Substitutions in a minibinder against ferredoxin-1

The target was ferredoxin-1 from Cyanobacteriota, with the sequence: MSGNGEIYSITLVNETEGLNTTIQVREDEYIYDAAVAQNVDIPVSCCAGVCVTCAGKILEGDVDQEHNFLKPDELEAGFVLTCRAYPQSNCVIQTHQEDSLLALY

The starting design was a 94-residue minibinder with the sequence: GPIREDPRLQEVAERIMELFRISEDQAFELIELSVIVFEVQGDNLTVDMIADIFRTYLVRNNGRPSFDFKQNPELRAILSDLLEAIKEYMARLQ

Structure prediction before any mutation:
Amino acid sequence: MSGNGEIYSITLVNETEGLNTTIQVREDEYIYDAAVAQNVDIPVSCCAGVCVTCAGKILEGDVDQEHNFLKPDELEAGFVLTCRAYPQSNCVIQTHQEDSLLALY
Amino acid sequence: GPIREDPRLQEVAERIMELFRISEDQAFELIELSVIVFEVQGDNLTVDMIADIFRTYLVRNNGRPSFDFKQNPELRAILSDLLEAIKEYMARLQ
């Protein structure tokens, strides 16, 4: 029931990039794929959840990330790999966060 | 595992170890991550994608390298050889 047909509003924001766009993302669809389909340009490289080019930062909401790549401190800071994440609620996600993630190091 | 037994991947791993002064385990972790991306990307896998994998791994584990990952010719030659070796390795598994 709730696992099928749920569609969430995902607001993609980044002040520097001038991005503030809401897209509709199915619960079984990667956030990045929905962004591409709706002409929202966010960075990507591997699409396999083993690099952080597509990284965003969750400001509101919940996601299910289909990877084991992000470390606990990266997850606690709110980072998400948009190429391998399904929404579990309406979300607000700050895009273009690769450098912010790598700045933890 | 089978990746560590492949002669071309072993040769590339040694070059990775020397360039970055990292362990054999780390070099094969980088190769294994690159194979994971090949399973997703197939023929779309590029040297730039592999460079992004390497940058992420090395920054998170070993600190920022002093050279440009996308323009360093020695690194790009190694990554080009790695890409070809991965394609051959994966073709043999079919």
């Amino acid at each position: 029931m709730s696992g099928n047909g749920e569609i969430y509003s995902i607001t993609l924001v980044n002040e520097t990039e001038g991005l503030n766009t809401t897209i509709q993302v199915r619960e079984d669809e990667y956030i990045y794929d929905a962004a591409v389909a709706q002409n929202v340009d966010i960075p990507v490289s591997c699409c396999a959840g083993v690099c952080v080019t597509c990284a965003g930062k969750i400001l509101e909401g919940d996601v299910d990330q289909e990877h084991n790549f992000l470390k606990p401190d990266e997850l606690e800071a709110g980072f998400v790999l948009t190429c391998r994440a399904y929404p579990q609620s309406n979300c607000v996600i700050q895009t273009h966060q690769e450098d912010s993630l790598l700045a933890l190091y | 595992g089978p990746i560590r037994e492949d002669p071309r991947l072993q040769e590339v791993a040694e070059r990775i170890m020397e360039l970055f002064r990292i362990s054999e385990d780390q070099a094969f972790e980088l190769i294994e991550l690159s194979v994971i991306v090949f399973e997703v990307q197939g023929d779309n896998l590029t040297v730039d994608m592999i460079a992004d994998i390497f940058r992420t791994y090395l920054v998170r584990n070993n600190g920022r390298p002093s050279f440009d990952f996308k323009q360093n010719p020695e690194l790009r030659a190694i990554l080009s050889d790695l890409l070809e070796a991965i394609k051959e390795y994966m073709a043999r598994l079919q």

All structures and effects on binding were computed rather than measured, and are presumably reasonable estimates.

In step 1, Q41L+R55K was predicted to bind about as well as the starting design, which was retained. Binder Q41, on helix 2, had hydrogen-bonded to the backbone of target C46, whereas leucine only grazed that residue, and binder V40 lost its packing on target A48. On helix 3, R55 had formed salt bridges with target E98 and D99; lysine kept the bridge to E98 and lay against target L102. The lost polar contacts appeared to be either dispensable or compensated.

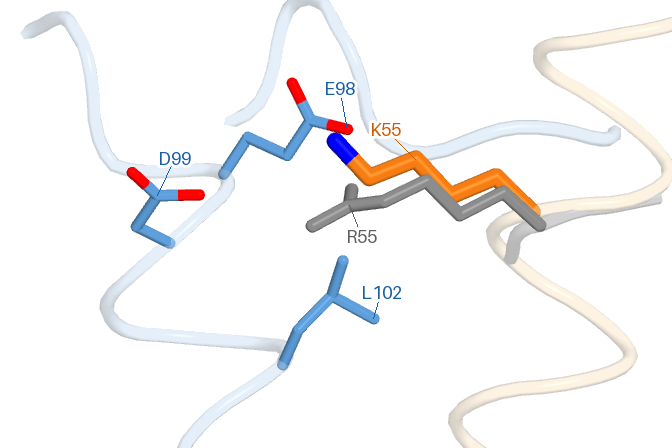
R55K near target E98, D99 and L102, with the old side chain in gray, the new one in orange and target residues in blue. These views use one predicted model apiece and draw its polar contacts as dashes; the description keeps to bonds found in a majority of the models.

Step 2, I36V, left predicted binding essentially unchanged and was not kept. The isoleucine, on binder helix 2, made marginal contact with target A48 and V50, and the shorter valine just reached V50. There was probably little packing here to lose.

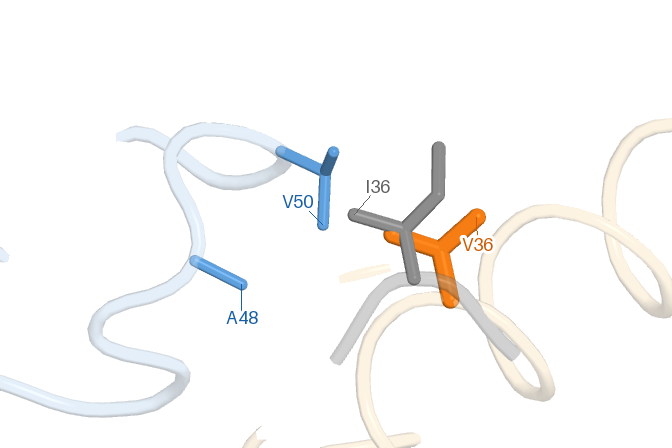
I36V beside target A48 and V50.

Q41R+I53L, in step 3, was also predicted to bind much like the start and was set aside. Arginine at binder position 41 hydrogen-bonded to the backbone of target S45 instead of C46, exchanging one partner for its neighbor in the same loop. At binder position 53, on helix 3, leucine brushed target V50 and C51 as lightly as isoleucine had.

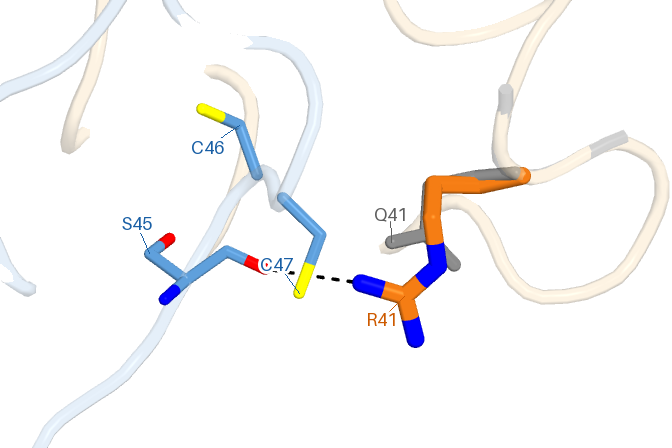
Q41R with target S45, C46 and C47.

Step 4 introduced Q41F+R60V, which was predicted to bind far worse and was discarded. Binder R60, on helix 3, had formed a salt bridge with target E74, hydrogen-bonded to the backbone of F69, and rested against F69, K71 and Y105. Valine has neither the reach nor the polar groups to do the same, and phenylalanine cannot replace the hydrogen bond of Q41. The variant could not be placed reliably on the target, so its contacts were unknown. Since position 41 had tolerated other residues, R60V was the likelier cause, although it was not tested alone.

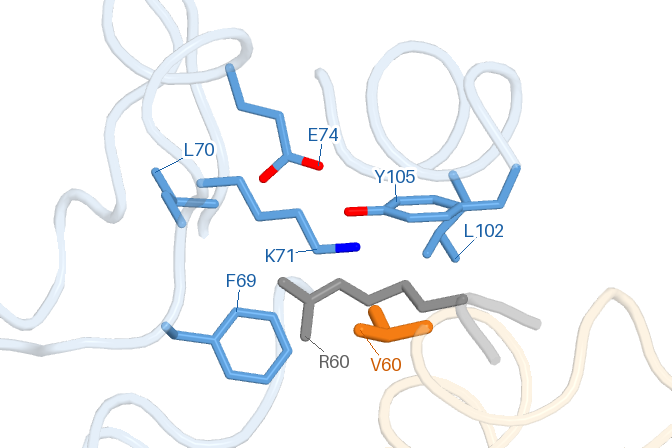
R60V among target F69, K71, E74, L102 and Y105.

In step 5, V59E+N61E made no appreciable difference to predicted binding and was not carried forward. Both positions flank R60 on binder helix 3. Glutamate at 59 leaned on target L102 as valine had, and glutamate at 61 stayed at the fringe of target K71, forming no salt bridge despite their opposite charges. Binder R60 gained contact with L102, without evident benefit.

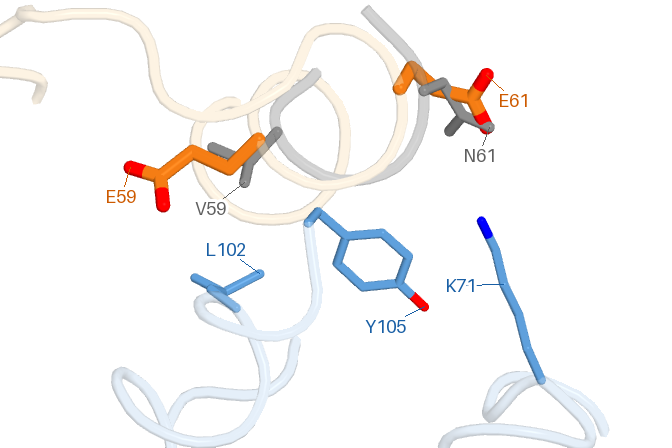
V59E+N61E near target K71, L102 and Y105.

The step 6 variant, R55E+R60A, was predicted to bind far worse than the start and was dropped. No dependable bound arrangement emerged, so only the old contacts offered an explanation. Alanine removed the side chain that had engaged target F69 and E74, while glutamate put a negative charge where binder R55 had paired with the acidic target residues E98 and D99. Either could have contributed, though the loss of R60 was shared with step 4.

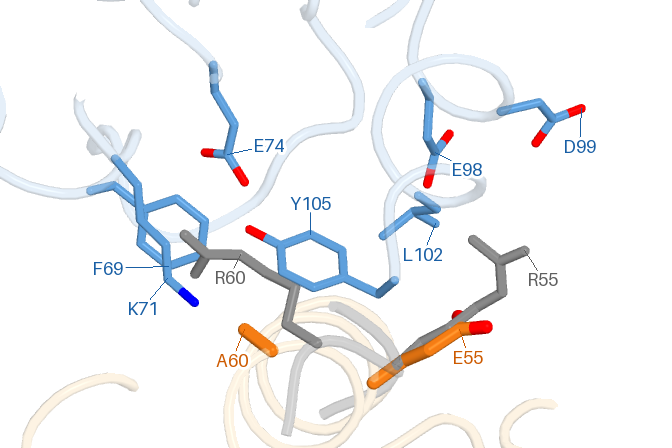
R55E+R60A with target F69, K71, E74, E98 and D99.

Step 7 tested V37W, which was predicted to bind worse, leaving the starting design in place. Valine, on binder helix 2, had sat against target C46, and tryptophan spread across S45, C46 and C51. However, binder L33, D52 and T56 lost their packing on target V50, S45 and C51, respectively. The bulky ring probably propped the binder away from this loop, gaining local contact at its neighbors' expense.

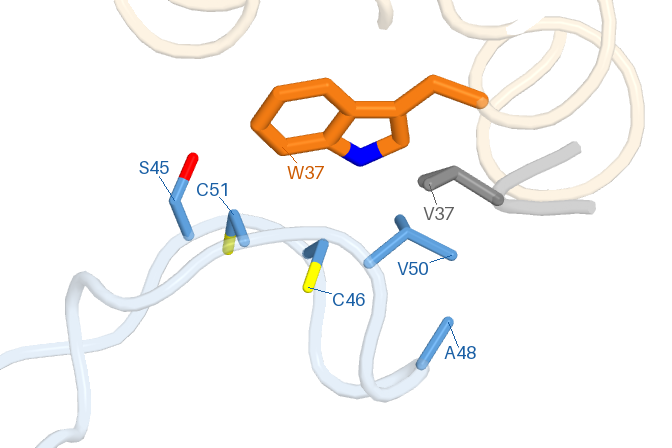
V37W against target S45, C46, V50 and C51.

With L33Y, in step 8, the design was predicted to bind better and became the best design so far. Leucine, on binder helix 2, had contacted only target V50, whereas tyrosine reached both V50 and F69. Binder R60 also gained a backbone hydrogen bond to target K71 and contact with L102. An aromatic ring appeared well suited to spanning the nonpolar side chains of these separate stretches of target loop.

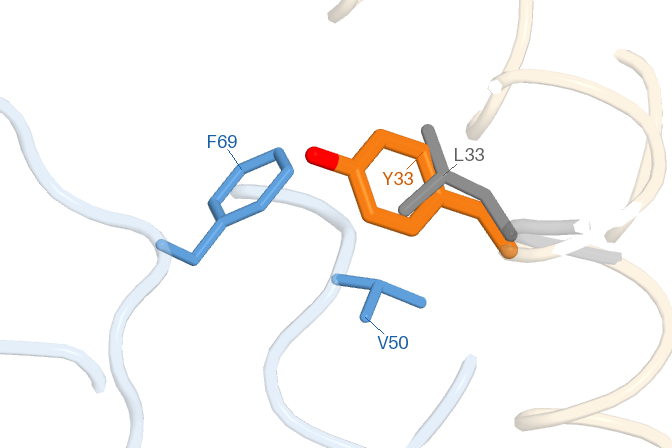
L33Y beside target V50 and F69.

In step 9, R60Y was predicted to bind worse than the L33Y design and was not kept. Tyrosine still lay against target F69, K71, L102 and Y105, but the salt bridge to E74 gave way to packing and a hydrogen bond, and the hydrogen bonds with F69 and K71 disappeared. Binder V59 gained contact with target Y105, while binder Y33 lost target F69. Bulk alone seemed an incomplete replacement for the charge and hydrogen-bond donors of arginine.

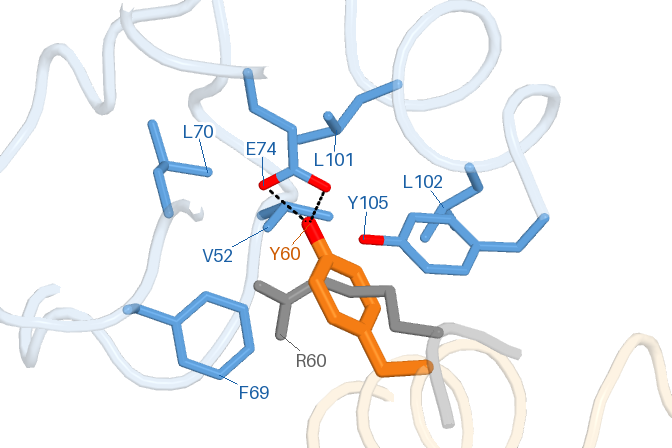
R60Y among target F69, E74, L101, L102 and Y105.

Step 10, T56S, was predicted to bind far better, making L33Y+T56S the best design so far. Serine, on binder helix 3, preserved the packing of threonine against target C51, V52 and F69 and added a hydrogen bond to the backbone of V52. Binder R60 additionally reached target L101. Removing the methyl group plausibly let the hydroxyl approach the backbone in a confined site, where a polar group benefits greatly from having a partner.

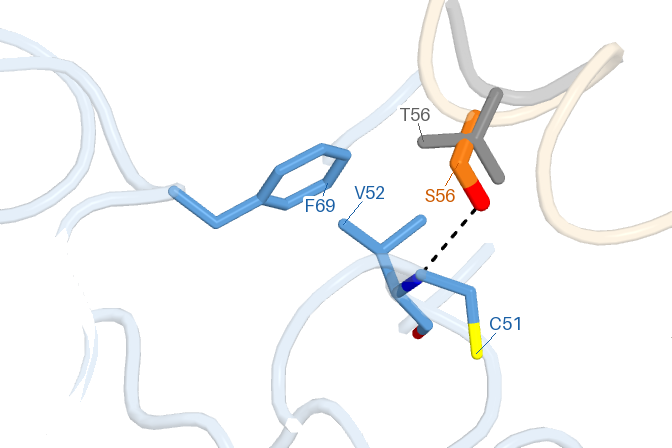
T56S with target C51, V52 and F69.

D52H+R55F followed in step 11; it was predicted to bind far worse and was rejected. Binder D52, on helix 3, had touched and hydrogen-bonded to target S45, but histidine bonded to target T53 and E98 instead. Phenylalanine at 55 gave up the salt bridges to E98 and D99 and scarcely reached target L102. Although binder I36 and V40 gained contact with target V50 and C47, respectively, binder I53 lost V50, and binder S56 lost both target C51 and the hydrogen bond to V52. That disturbance around S56 may have explained the result, which could not be assigned to either substitution alone.

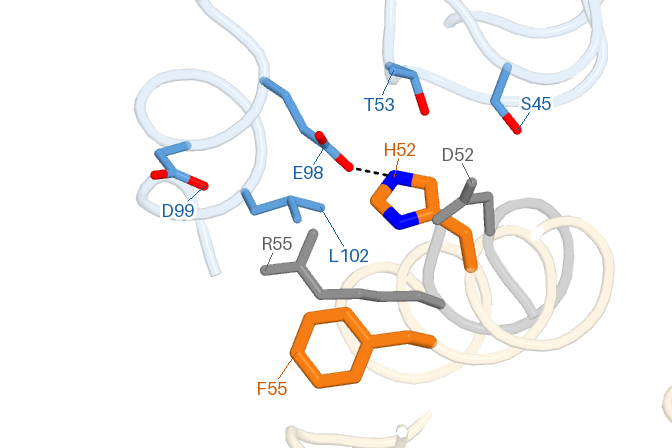
D52H+R55F near target S45, T53, E98, D99 and L102.

In step 12, Y33F was predicted to bind on a par with the best design so far, and tyrosine stayed. Phenylalanine covered the same target residues, V50 and F69. This suggested that the benefit at binder position 33 came from the ring, with little contribution from the hydroxyl.

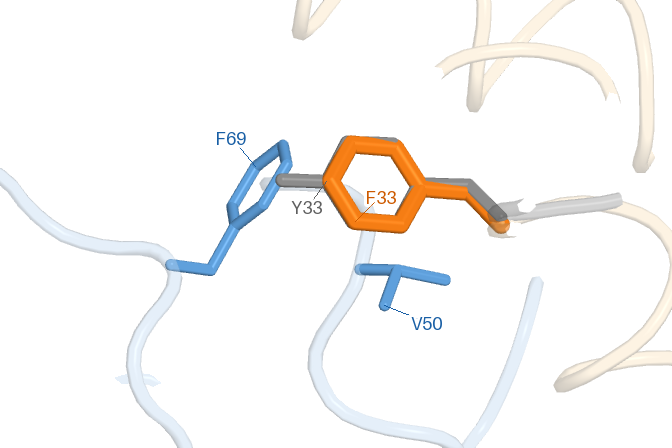
Y33F beside target V50 and F69.

Step 13 applied V37A+R55K, which was predicted to bind better, and both substitutions joined L33Y+T56S in the best design so far. Alanine traded the packing of valine on target C46 for light contact with C46, A48 and V50, while binder I36 settled onto V50 and binder I53 onto C46. Lysine kept the salt bridge to target E98, lost that to D99 and rested on L102. A small residue at 37 may have let the helices sit closer to the loop, consistent with the opposite result for tryptophan. R55K had brought no gain in step 1, but its partner and background differed there, so the credit remained with the pair.

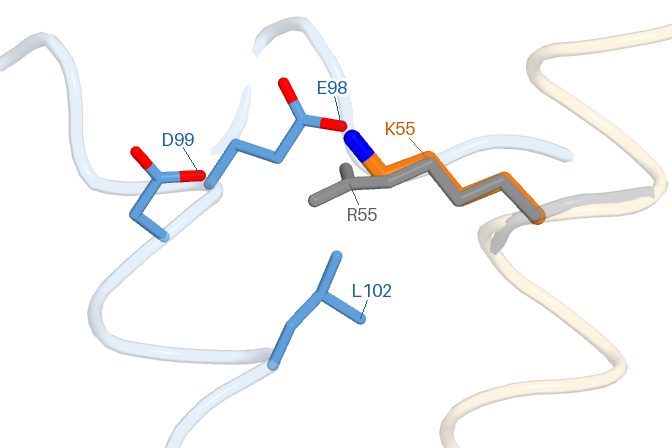
R55K with target E98, D99 and L102.

N44S, in step 14, was neutral for predicted binding and was not adopted. The position lay in a binder loop, where neither asparagine nor serine made persistent contact with the target.

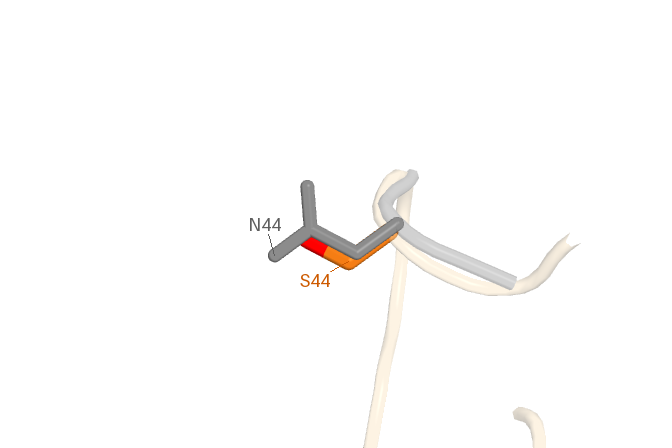
N44S, with no target residue close enough to be drawn.

In step 15, K55H was predicted to bind about equally well, and lysine was retained. Histidine lost the salt bridge to target E98 and kept only a glancing contact with L102. The bridge therefore seemed to contribute little, as is common for charge pairs that must compete with water.

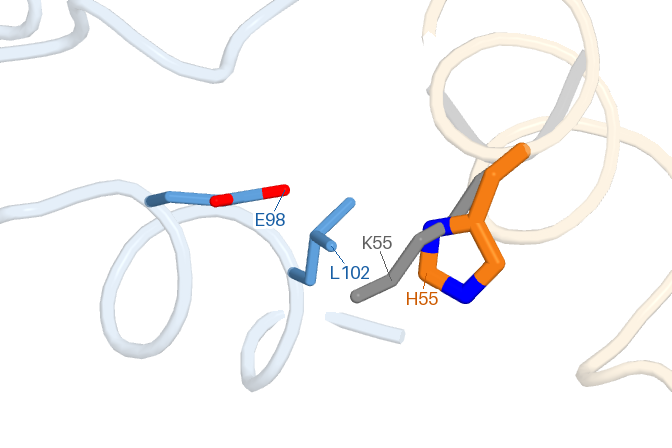
K55H near target E98 and L102.

Step 16, I36V+K55F, produced no clear change in predicted binding and was not kept. Valine maintained the contact of isoleucine with target V50, and phenylalanine lay against target L102 without the salt bridge to E98. Tolerance of F55 here pointed toward D52H as the more damaging substitution in step 11, although the surrounding design had changed in between.

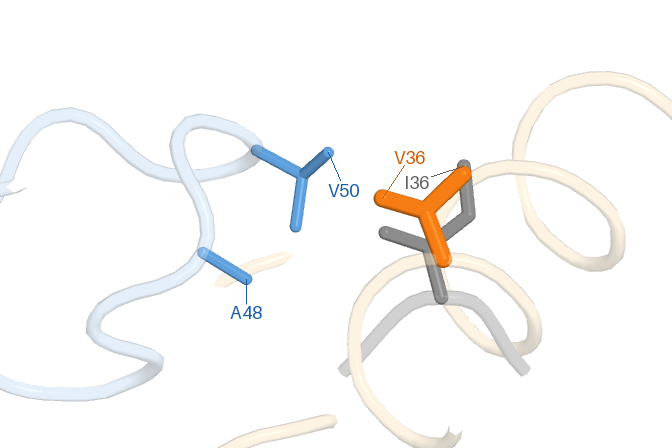
I36V with target A48 and V50.

The V59R variant of step 17 was predicted to bind neither better nor worse, so valine remained. Arginine contacted target L102, as valine and glutamate had, presumably through the nonpolar part of its side chain. Binder R60 gained packing on target K71, while binder I53 lost it on target C46. Position 59 thus showed no evident preference for charge.

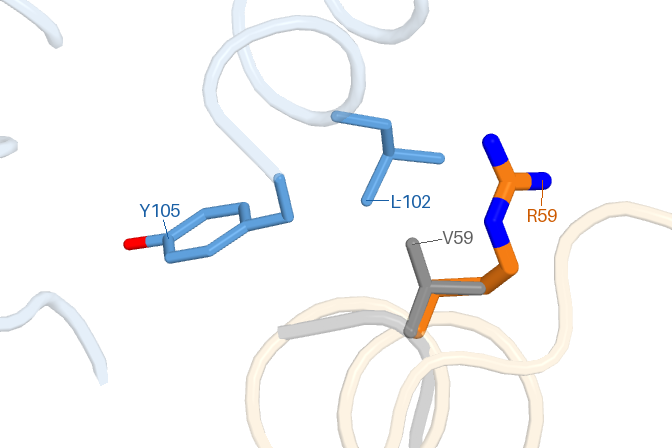
V59R near target L102 and Y105.

In step 18, M49I left predicted binding about level and was not carried forward. Methionine, on binder helix 3, had only skimmed target S45, whereas isoleucine sat against S45 and C46, and binder Q41 gained a hydrogen bond to the S45 backbone. The contacts did not explain why these additions brought no benefit.

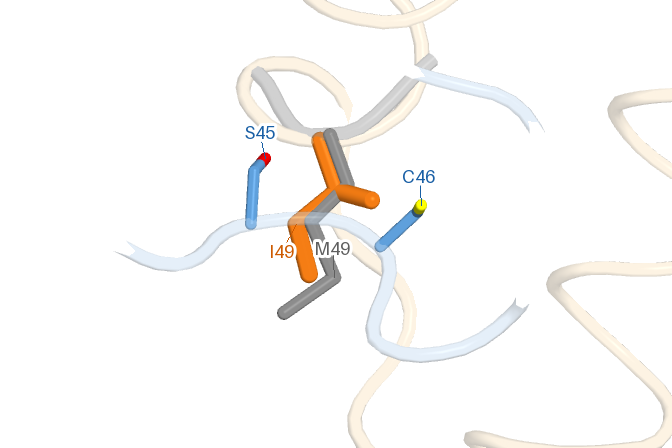
M49I beside target S45 and C46.

Step 19 tested R64L, which was predicted to bind about as well as the best design so far and did not replace it. Arginine, in a binder loop, had been in slight contact with target L102, and leucine had no consistent target partner. The position was probably too peripheral to matter.

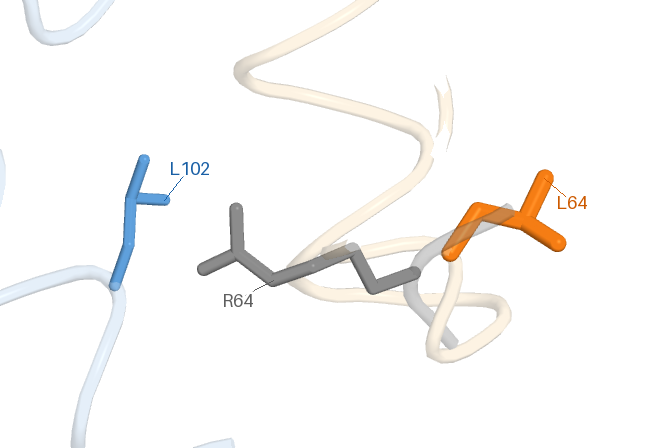
R64L near target L102.

The best design overall was that of step 13, L33Y+V37A+R55K+T56S, which was predicted to bind far better than the start and had a confidently modelled interface. Its sequence was: GPIREDPRLQEVAERIMELFRISEDQAFELIEYSVIAFEVQGDNLTVDMIADIFKSYLVRNNGRPSFDFKQNPELRAILSDLLEAIKEYMARLQ

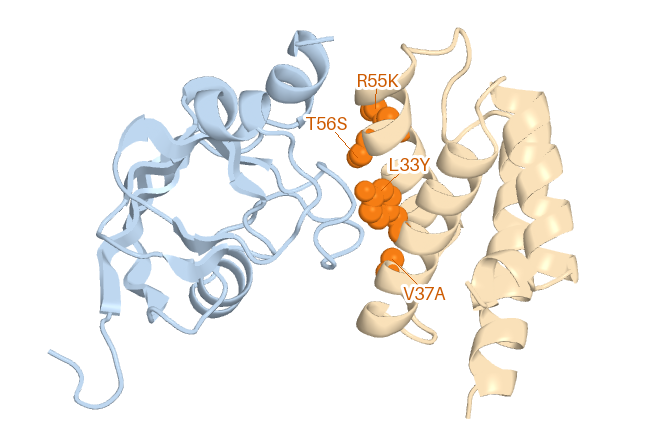
The final complex, with the target in pale blue, the binder in pale orange and the side chains that differ from the start as orange spheres.

Taken together, the predictions favored a binder whose helices 2 and 3 fitted closely against the target loop from S45 to V52 and the patch around F69. The clearest preferences were for serine at binder position 56, small enough to hydrogen-bond to the target V52 backbone, and arginine at 60, which combined a salt bridge to target E74 with hydrogen bonds to F69 and K71 and packing on F69, L101, L102 and Y105. Binder position 33 favored an aromatic ring across target V50 and F69, with tyrosine and phenylalanine serving alike. Less directly, the predictions supported a small residue at binder position 37 and keeping aspartate at 52, opposite target S45.

Binder I36, V40 and I53 supplied nonpolar packing around target C46, A48 and V50, while binder positions 41, 55 and 59 accepted varied chemistry, and substitutions at 44, 49, 61 and 64 made little predicted difference. The predictions argued against replacing R60, placing a bulky residue at 37, or altering helix 3 in ways that cost S56 its hydrogen bond. Close fit and well-placed polar groups appeared to count for more than additional contact alone.